Mutating a minibinder against a conjugal transfer protein

The target was a conjugal transfer protein from Geodermatophilaceae, possibly one domain of it: MAPGHASSSRMRHLLTPLGSGAFRLVVLRAEAFAVIRETCRTAQDGLETGGILLGHQHRDGQLSVSRAGDPGPEAIRKPDSFRRDPAHAQRLADAAWSRDRSIWVGDWHTHPRGPASPSRVDLSTYLALLADPELGFSHFLALVVVPGESGGPVLFPWIITKAEIRSPSLMVESR

The starting design was a 72-residue minibinder: DPPQRFRIDRWGNSNAEGPYSEENLRQILADVRERYGDYLTPEELAEADSMNAEELFEFLLELLMELQAAQQ

Predicted structure:
């Protein structure tokens, strides 16, 4: 039996357009983008960087990101992986909640050498978050950031749900 | 009512003590079945029904990777 044919029916279904979920538009507020840009500017060492994304989920299918976190002093940065400083992220989330009831909506991190999509390790993290009984995520925003040469970082948003991964539209708010 | 709790530092995707439960993983599988109809064969579903939580996590991770690839 040829070992490569076990999934041909499944591959056919994968080529069919997938259904759309909530949150077709992500709005990244100017303040949040500024943190991402500055963090990327200071992280020119080929290691991943990133942080928490905090914001609001709206009934009209919009997800807004009001704040982005920097990695924090205890972050672990590697060429192909990133773990943000958990105590730092918690402090940022508490402050954002107090300020405007922003909640944890996702994470951002860089891929210094690409690709623009989540890796297997990234997806494993997102699946674990979605399956965590205490977190209650129905949707998680993964903002993959690729350093640009002249124009600053290039942002690739991904919405991961229990049954879907897709790329929403992204609007970066001007000042 | 309350802010989320942060659990990311544990990377709990690799063992029985991870931040996920089998019940939640089963719900994820059920949502996949409902959304995609015939995506999983009866044989695959029967295999998944016999998996423990760690096996089910890896099974679902492979499905998520396949769904991501289909977006290309």
């Amino acid at each position: 039996m040829a070992p490569g044919h076990a999934s041909s029916s499944r591959m056919r279904h994968l080529l069919t357009p997938l259904g759309s979920g909530a949150f077709r538009l992500v709005v990244l507020r100017a303040e949040a983008f500024a943190v991402i840009r500055e963090t990327c500017r200071t992280a020119q060492d080929g290691l991943e960087t990133g942080g928490i994304l905090l914001g609001h989920q709206h009934r009209d299918g919009q997800l807004s990101v009001s704040r982005a976190g920097d990695p924090g002093p205890e972050a672990i940065r590697k060429p192909d992986s990133f773990r943000r400083d958990p105590a730092h992220a918690q402090r940022l989330a508490d402050a954002a909640w107090s300020r405007d009831r922003s909640i944890w909506v996702g994470d951002w991190h860089t891929h210094p050498r690409g690709p623009a999509s989540p890796s297997r390790v990234d997806l494993s993290t997102y699946l674990a978050l979605l399956a965590d009984p205490e977190l209650g995520f129905s949707h998680f925003l993964a903002l993959v950031v690729v350093p640009g040469e002249s124009g600053g970082p290039v942002l690739f948003p991904w919405i991961i749900t229990k049954a879907e991964i897709r790329s929403p539209s992204l609007m970066v708010e001007s000042r | 009512d309350p802010p989320q709790r942060f659990r990311i530092d544990r990377w709990g995707n690799s063992n029985a003590e991870g931040p996920y439960s089998e019940e939640n993983l089963r719900q994820i599988l059920a949502d996949v079945r409902e959304r995609y109809g015939d995506y999983l064969t009866p044989e695959e579903l029967a295999e998944a029904d016999s998996m423990n939580a760690e096996e089910l996590f890896e099974f679902l991770l492979e499905l998520l990777m396949e769904l991501q690839a289909a977006q290309q």

All structures here were computed, and every outcome comes from scoring those predicted interfaces rather than from measurement.

The first variant, D9→F + E44→D + L64→Y, gave a predicted gain. In the binder's fourth helix, L64 had rested against target L123, I160 and I165. Tyrosine lay against L127, L130 and I165 and hydrogen-bonded to the backbone of T161 and K162, plausibly because its ring suited the nonpolar patch and its hydroxyl the polar rim. Binder position 9 traded target R83 and P86 for Q90, and position 44 lost its salt bridge to target R10. The pose also shifted, so no single mutation could be credited. This became the best design so far.

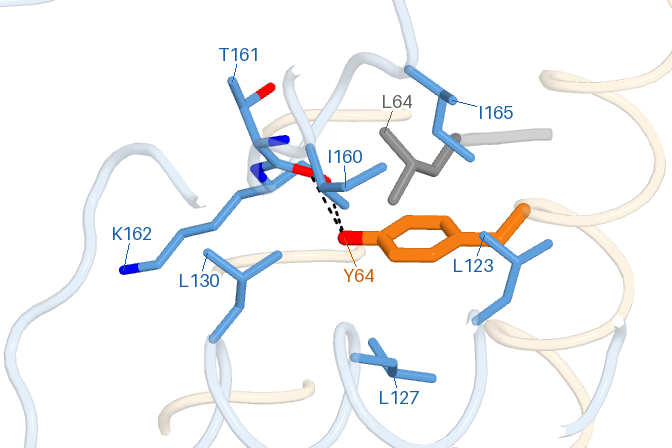
L64→Y near target L127, L130, T161 and K162, with the old side chain gray, the new one orange and target residues blue. In every panel, a dashed line is a polar contact in that particular model; the description keeps to bonds found in a majority of the models.

F6→W + F9→M + N15→E left the score essentially unchanged. In the binder's first helix, tryptophan exchanged F6's contacts with target A93, D94 and W97 for E134, while methionine kept the contact with Q90. Loop residue E15 only grazed target R83. The first helix seemed to allow some rearrangement, but these mutations were not kept.

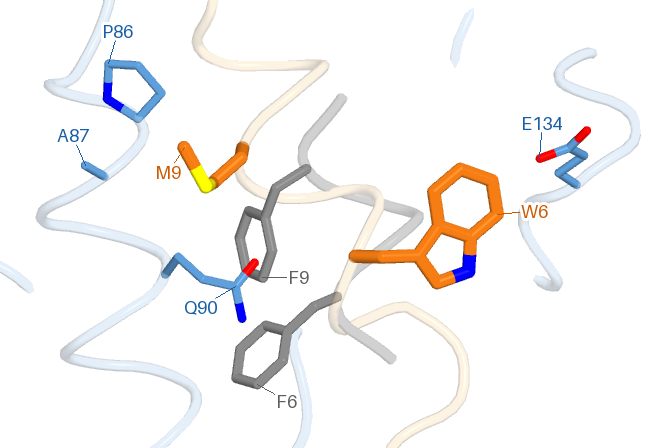
F6→W and F9→M with target P86, A87, Q90 and E134, the old binder superimposed on the new pose.

F6→I + E17→L + Q68→Y produced a large predicted loss. Isoleucine gave up the ring's contacts with target A93, D94 and W97, and L17 remained marginal. In the fourth helix, Y68 touched target P118, W158 and I165 but lacked glutamine's hydrogen bond to the P118 backbone, and binder Q71 lost contact with I165. The bulky tyrosine may have displaced the helix end, though the loss of F6 was another candidate.

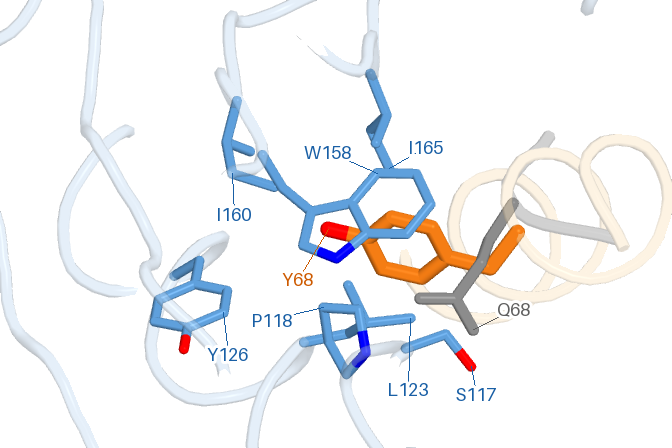
Q68→Y beside target P118, W158 and I165.

For S14→A alone, the predicted effect was neutral. This binder loop residue had brushed target R83, and alanine made similarly faint contact with F82, R83 and T125. The serine hydroxyl apparently contributed little, and the best design so far stayed as it was.

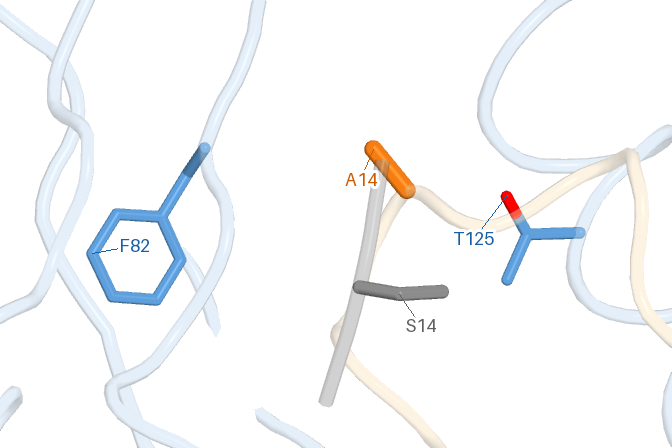
S14→A near target F82 and T125, the old binder superimposed on the new pose.

Y20→H + N24→Q + L60→G was far inferior by the score, and the binder could not be placed reliably. Binder Y20 and N24 had both touched target A131, with N24 also hydrogen-bonding to its backbone, a bond that a longer amide might miss. Binder L60 had covered target L127. Glycine removed that nonpolar side chain and probably weakened the fourth helix.

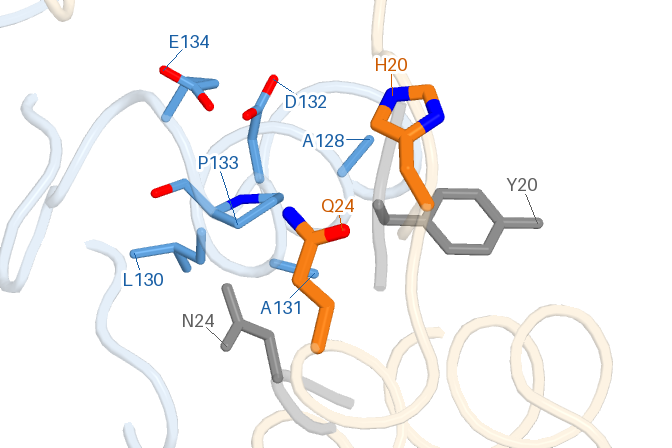
N24→Q and Y20→H near target A131, D132 and P133, the variant overlaid on the earlier pose.

The predicted effect of E34→D + Y64→H + M65→Y was strongly negative, leaving no dependable pose. Binder E34 had made no lasting target contact, so suspicion fell on the other two. Histidine was shorter and more polar than Y64 and might not have spanned the distance to the target backbone at T161 and K162. At position 65, a rigid ring replaced a flexible chain lying against target R120 and L123.

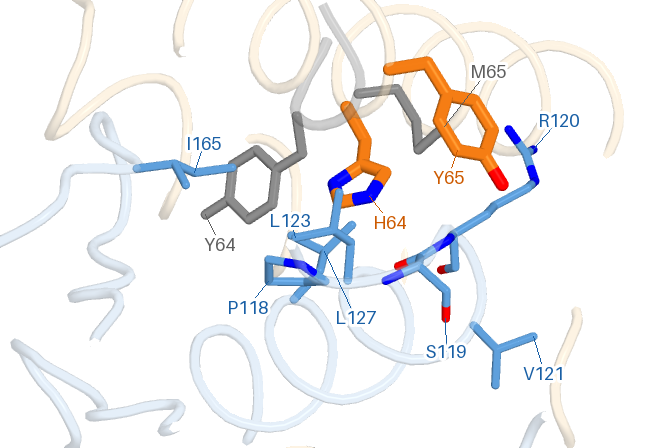
Y64→H and M65→Y near target R120, L123, L127 and I165, the variant overlaid on the earlier pose.

A large predicted loss followed R5→D + N13→H + N24→D, with the binder's placement uncertain. Binder R5 and N13 had only skimmed target I103 and P86. However, aspartate at position 5 put a negative charge in the neighborhood of target D94. At position 24 it removed the amide that could donate a hydrogen bond to the backbone of target A131. Either could have contributed.

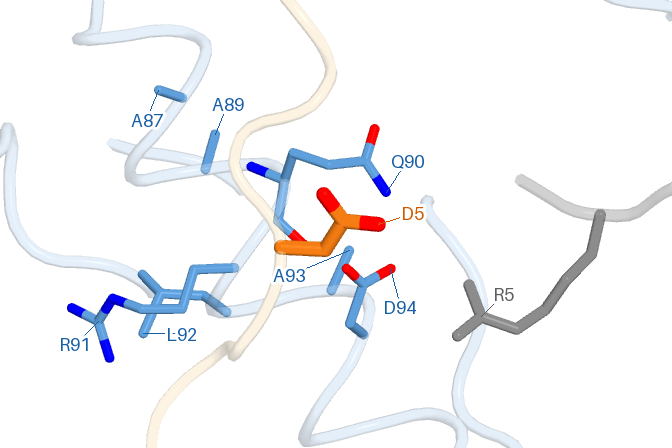
R5→D near target Q90, A93 and D94, the variant overlaid on the earlier pose.

F6→R + S21→W + E58→R scored as far inferior, and the binder adopted a different pose. R6 made only faint contact with target Q90 and W104. Binder position 21 left its backbone hydrogen bond with target A131 for L123, W158 and I165. Position 58, formerly salt-bridged to target R120, ended up against L14 and A163. Charge repulsion from R120, or a new tryptophan seeking nonpolar surface, could have driven the move.

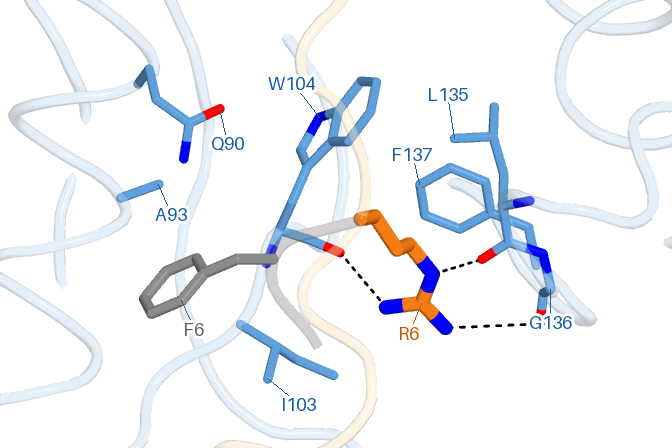
F6→R with target Q90, A93 and W104.

Y64→V on its own caused a large predicted loss, and no reliable pose emerged. Valine could not reproduce tyrosine's hydrogen bonds to target T161 and K162, and was probably too short to cover L127, L130 and I165. The starting leucine had sat in this region without a hydroxyl, so reach and valine's poor fit in helices likely mattered too.

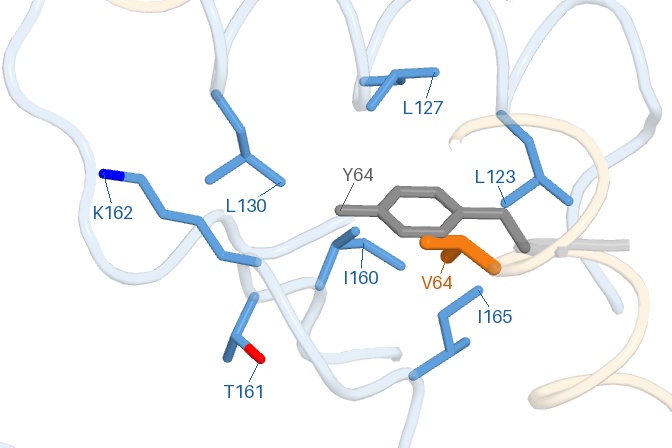
Y64→V among target L127, L130, T161, K162 and I165, the variant overlaid on the earlier pose.

Another single mutation, E58→G, had a strongly negative predicted effect, with no trustworthy placement of the binder. It removed the glutamate that paired with target R120. Because glycine also destabilizes helices, the result showed that this fourth-helix position mattered without separating charge from structure.

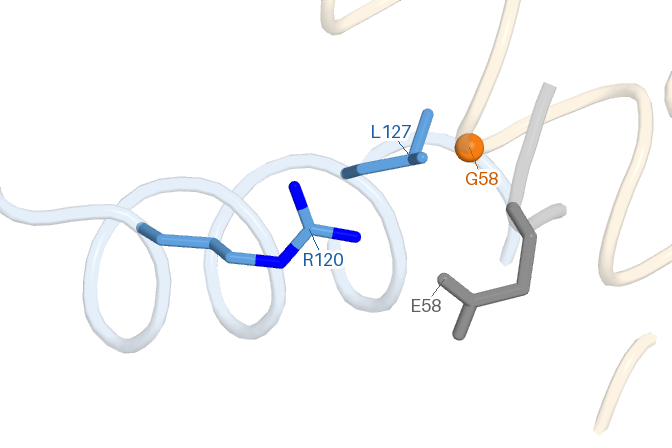
E58→G near target R120 and L127, the variant overlaid on the earlier pose.

E17→D + F57→Y + Q71→H was much inferior by the score and yielded no convincing pose. Binder E17 had been peripheral, but F57 had lain across target S124, L127 and A128, where an added hydroxyl might have found neither room nor a partner. Binder Q71 had touched target W158, I165 and R166 and hydrogen-bonded to the I165 backbone, a geometry that histidine might not match.

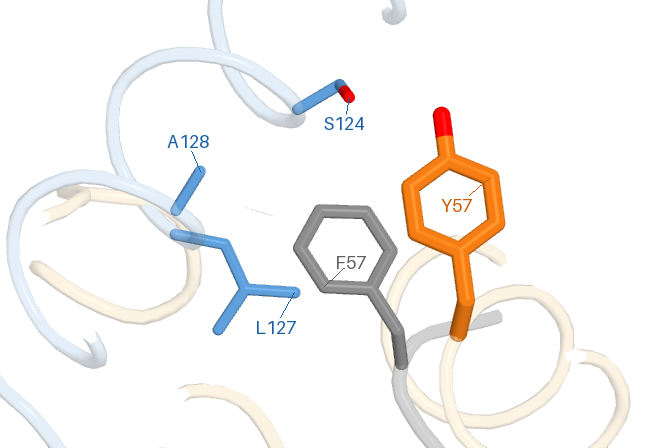
F57→Y against target S124, L127 and A128, the variant overlaid on the earlier pose.

With R5→A + R35→Q + E58→H, the predicted loss was large and the pose unresolved. Binder R5 had made little contact, whereas R35 in the second helix had formed a salt bridge with target E164, and E58 one with target R120. Neutralizing both probably removed charge pairing that helped orient the binder.

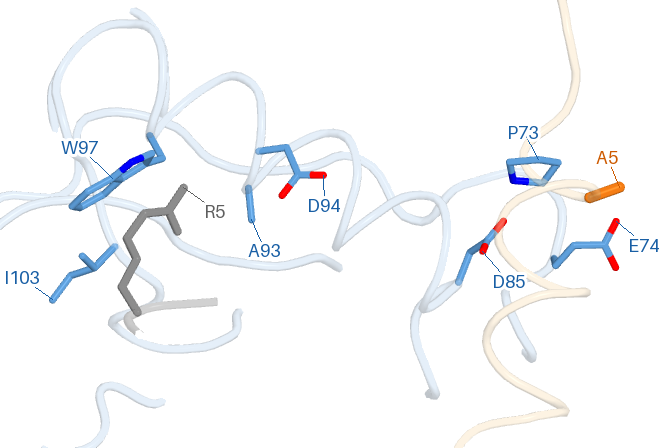
R5→A near target D94, W97 and I103, the variant overlaid on the earlier pose.

Y20→D + F57→L + Q71→L also had a strongly negative predicted effect, and the modelled placement was unreliable. The binder lost the aromatic rings that had covered target A131 and the S124, L127 and A128 patch. Leucine at position 71 could form no side-chain hydrogen bond to target I165. Their separate costs remained unknown.

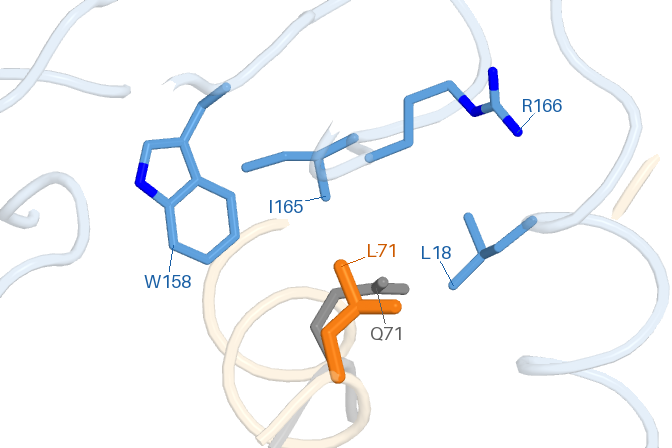
Q71→L with target W158, I165 and R166.

G12→M + T41→S + M65→E was superior by the score. In the binder's first helix, G12 had hardly reached target R84 and P86. Methionine extended against these and I52, A89 and W104, apparently filling vacant, largely nonpolar space. E65 retained contact with target R120 and L123 and added a salt bridge to R120, while binder E62 lost its own. Position 41 stayed clear of the target. Either M12 or E65 could explain the gain, and all three mutations were carried forward.

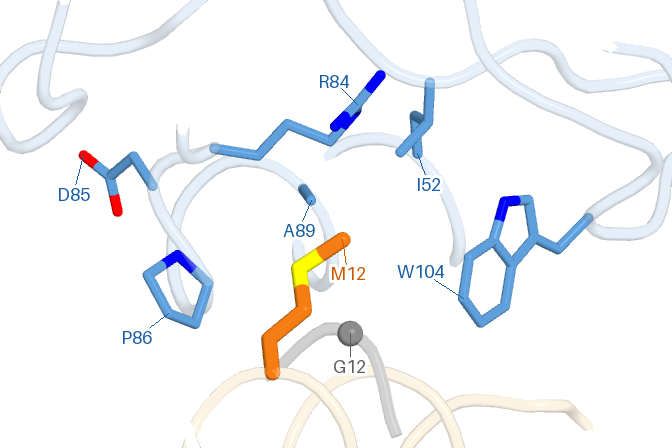
G12→M among target I52, R84, P86, A89 and W104.

Against this new best design so far, I28→V + F57→Y + E62→T brought a large predicted loss and no settled pose. Valine shortened a second-helix side chain that had touched target L127, L130, A131 and K162. Threonine removed the salt bridge that binder E62 now made with target R10. F57→Y again accompanied a loss, though it was never tested alone.

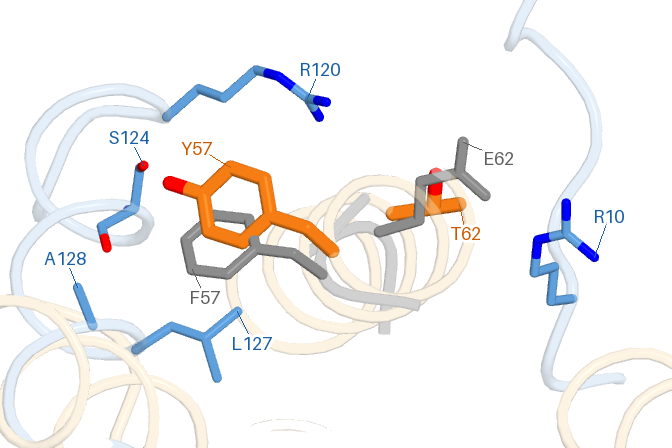
F57→Y and E62→T with target R10, S124, L127 and A128, the variant overlaid on the earlier pose.

The predicted effect of Q4→N + M12→I + R35→V was sharply negative, with the binder's position in doubt. Binder Q4 had only brushed target I103 and W104. Isoleucine, although nonpolar, was shorter and more branched than M12 and might not have reached target I52 and W104. Valine at position 35 could not pair with target E164.

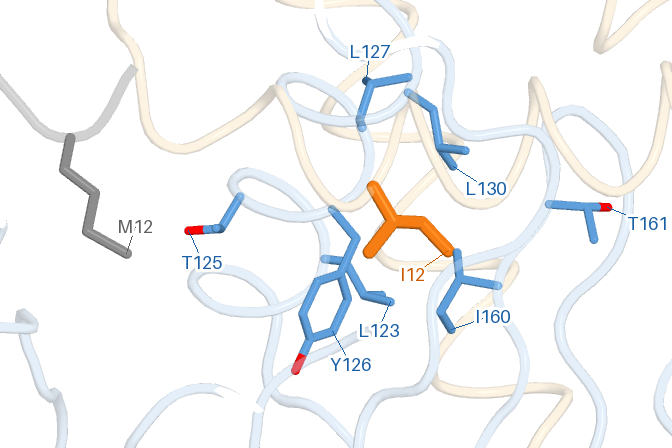
M12→I with target L123, T125, Y126 and L127, the variant overlaid on the earlier pose.

I28→D + L61→W + Q71→N proved far inferior by the score and gave no credible pose. Aspartate put a charge where binder I28 had met target L127, L130 and A131. Tryptophan may have crowded the space that L61 occupied against target R120, L123 and S124, and asparagine shortened the reach toward W158, I165 and R166.

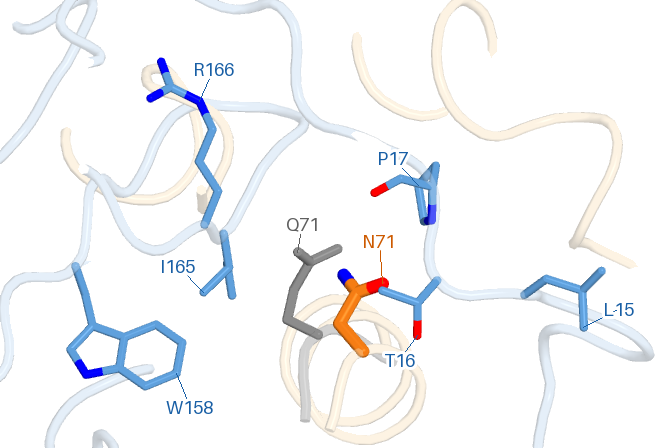
Q71→N near target W158, I165 and R166, the variant overlaid on the earlier pose.

Q68→L alone gave a predicted gain and was kept. Leucine gave up the hydrogen bond to the backbone of target P118 but nestled against S117, P118, W158 and I165. This mostly nonpolar site seemed to prefer a compact hydrophobic side chain, which also suggested that the earlier tyrosine's missing hydrogen bond had not been the problem. Elsewhere, binder P3, Q4 and I8 gained contacts with target L135, W104 and A89, respectively.

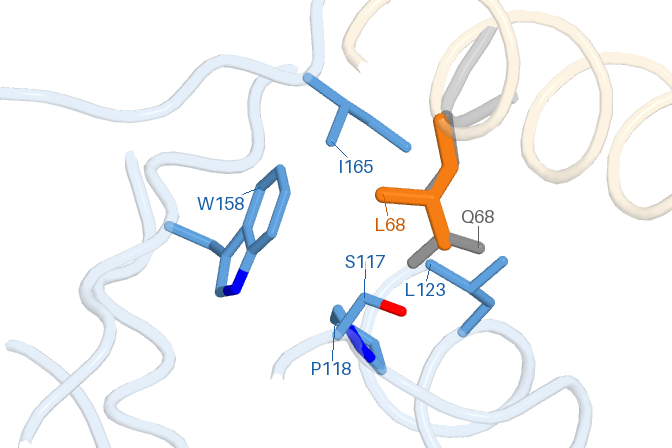
Q68→L among target S117, P118, W158 and I165.

That variant was the best overall, far superior to the start by the score and with a confidently predicted interface. It carried D9→F + G12→M + T41→S + E44→D + L64→Y + M65→E + Q68→L.

Its sequence was: DPPQRFRIFRWMNSNAEGPYSEENLRQILADVRERYGDYLSPEDLAEADSMNAEELFEFLLELYEELLAAQQ

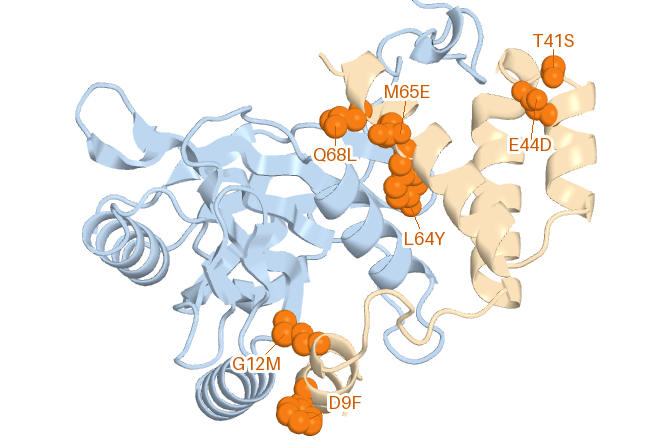
The final complex, with the target pale blue, the binder pale orange and side chains that differ from the start as orange spheres.

For this target, the predictions favor nonpolar cover of the surface around L123, L127, L130, A131 and I165, supplied by binder I28, F57, L60, L61 and Y64. Position 64 appears to need a long side chain, with tyrosine also bonding to the target backbone at T161 and K162. They favor leucine at 68 beside target P118 and W158, and a long, flexible nonpolar residue such as methionine at 12, reaching target I52 and W104.

Around these patches, they favor complementary polar groups: binder E58 and E65 for target R120, R35 for target E164, D44 and E62 for target R10, and N24 for the backbone of target A131. Single mutations support Y64, E58 and L68 most directly, while the rest depend on contacts and combined changes. The predictions argue against glycine or valine at the fourth-helix sites tested and, less certainly, against removing paired charges, placing a charge at 28, replacing F57 or Q71, or adding large rings at 61, 65 and 68.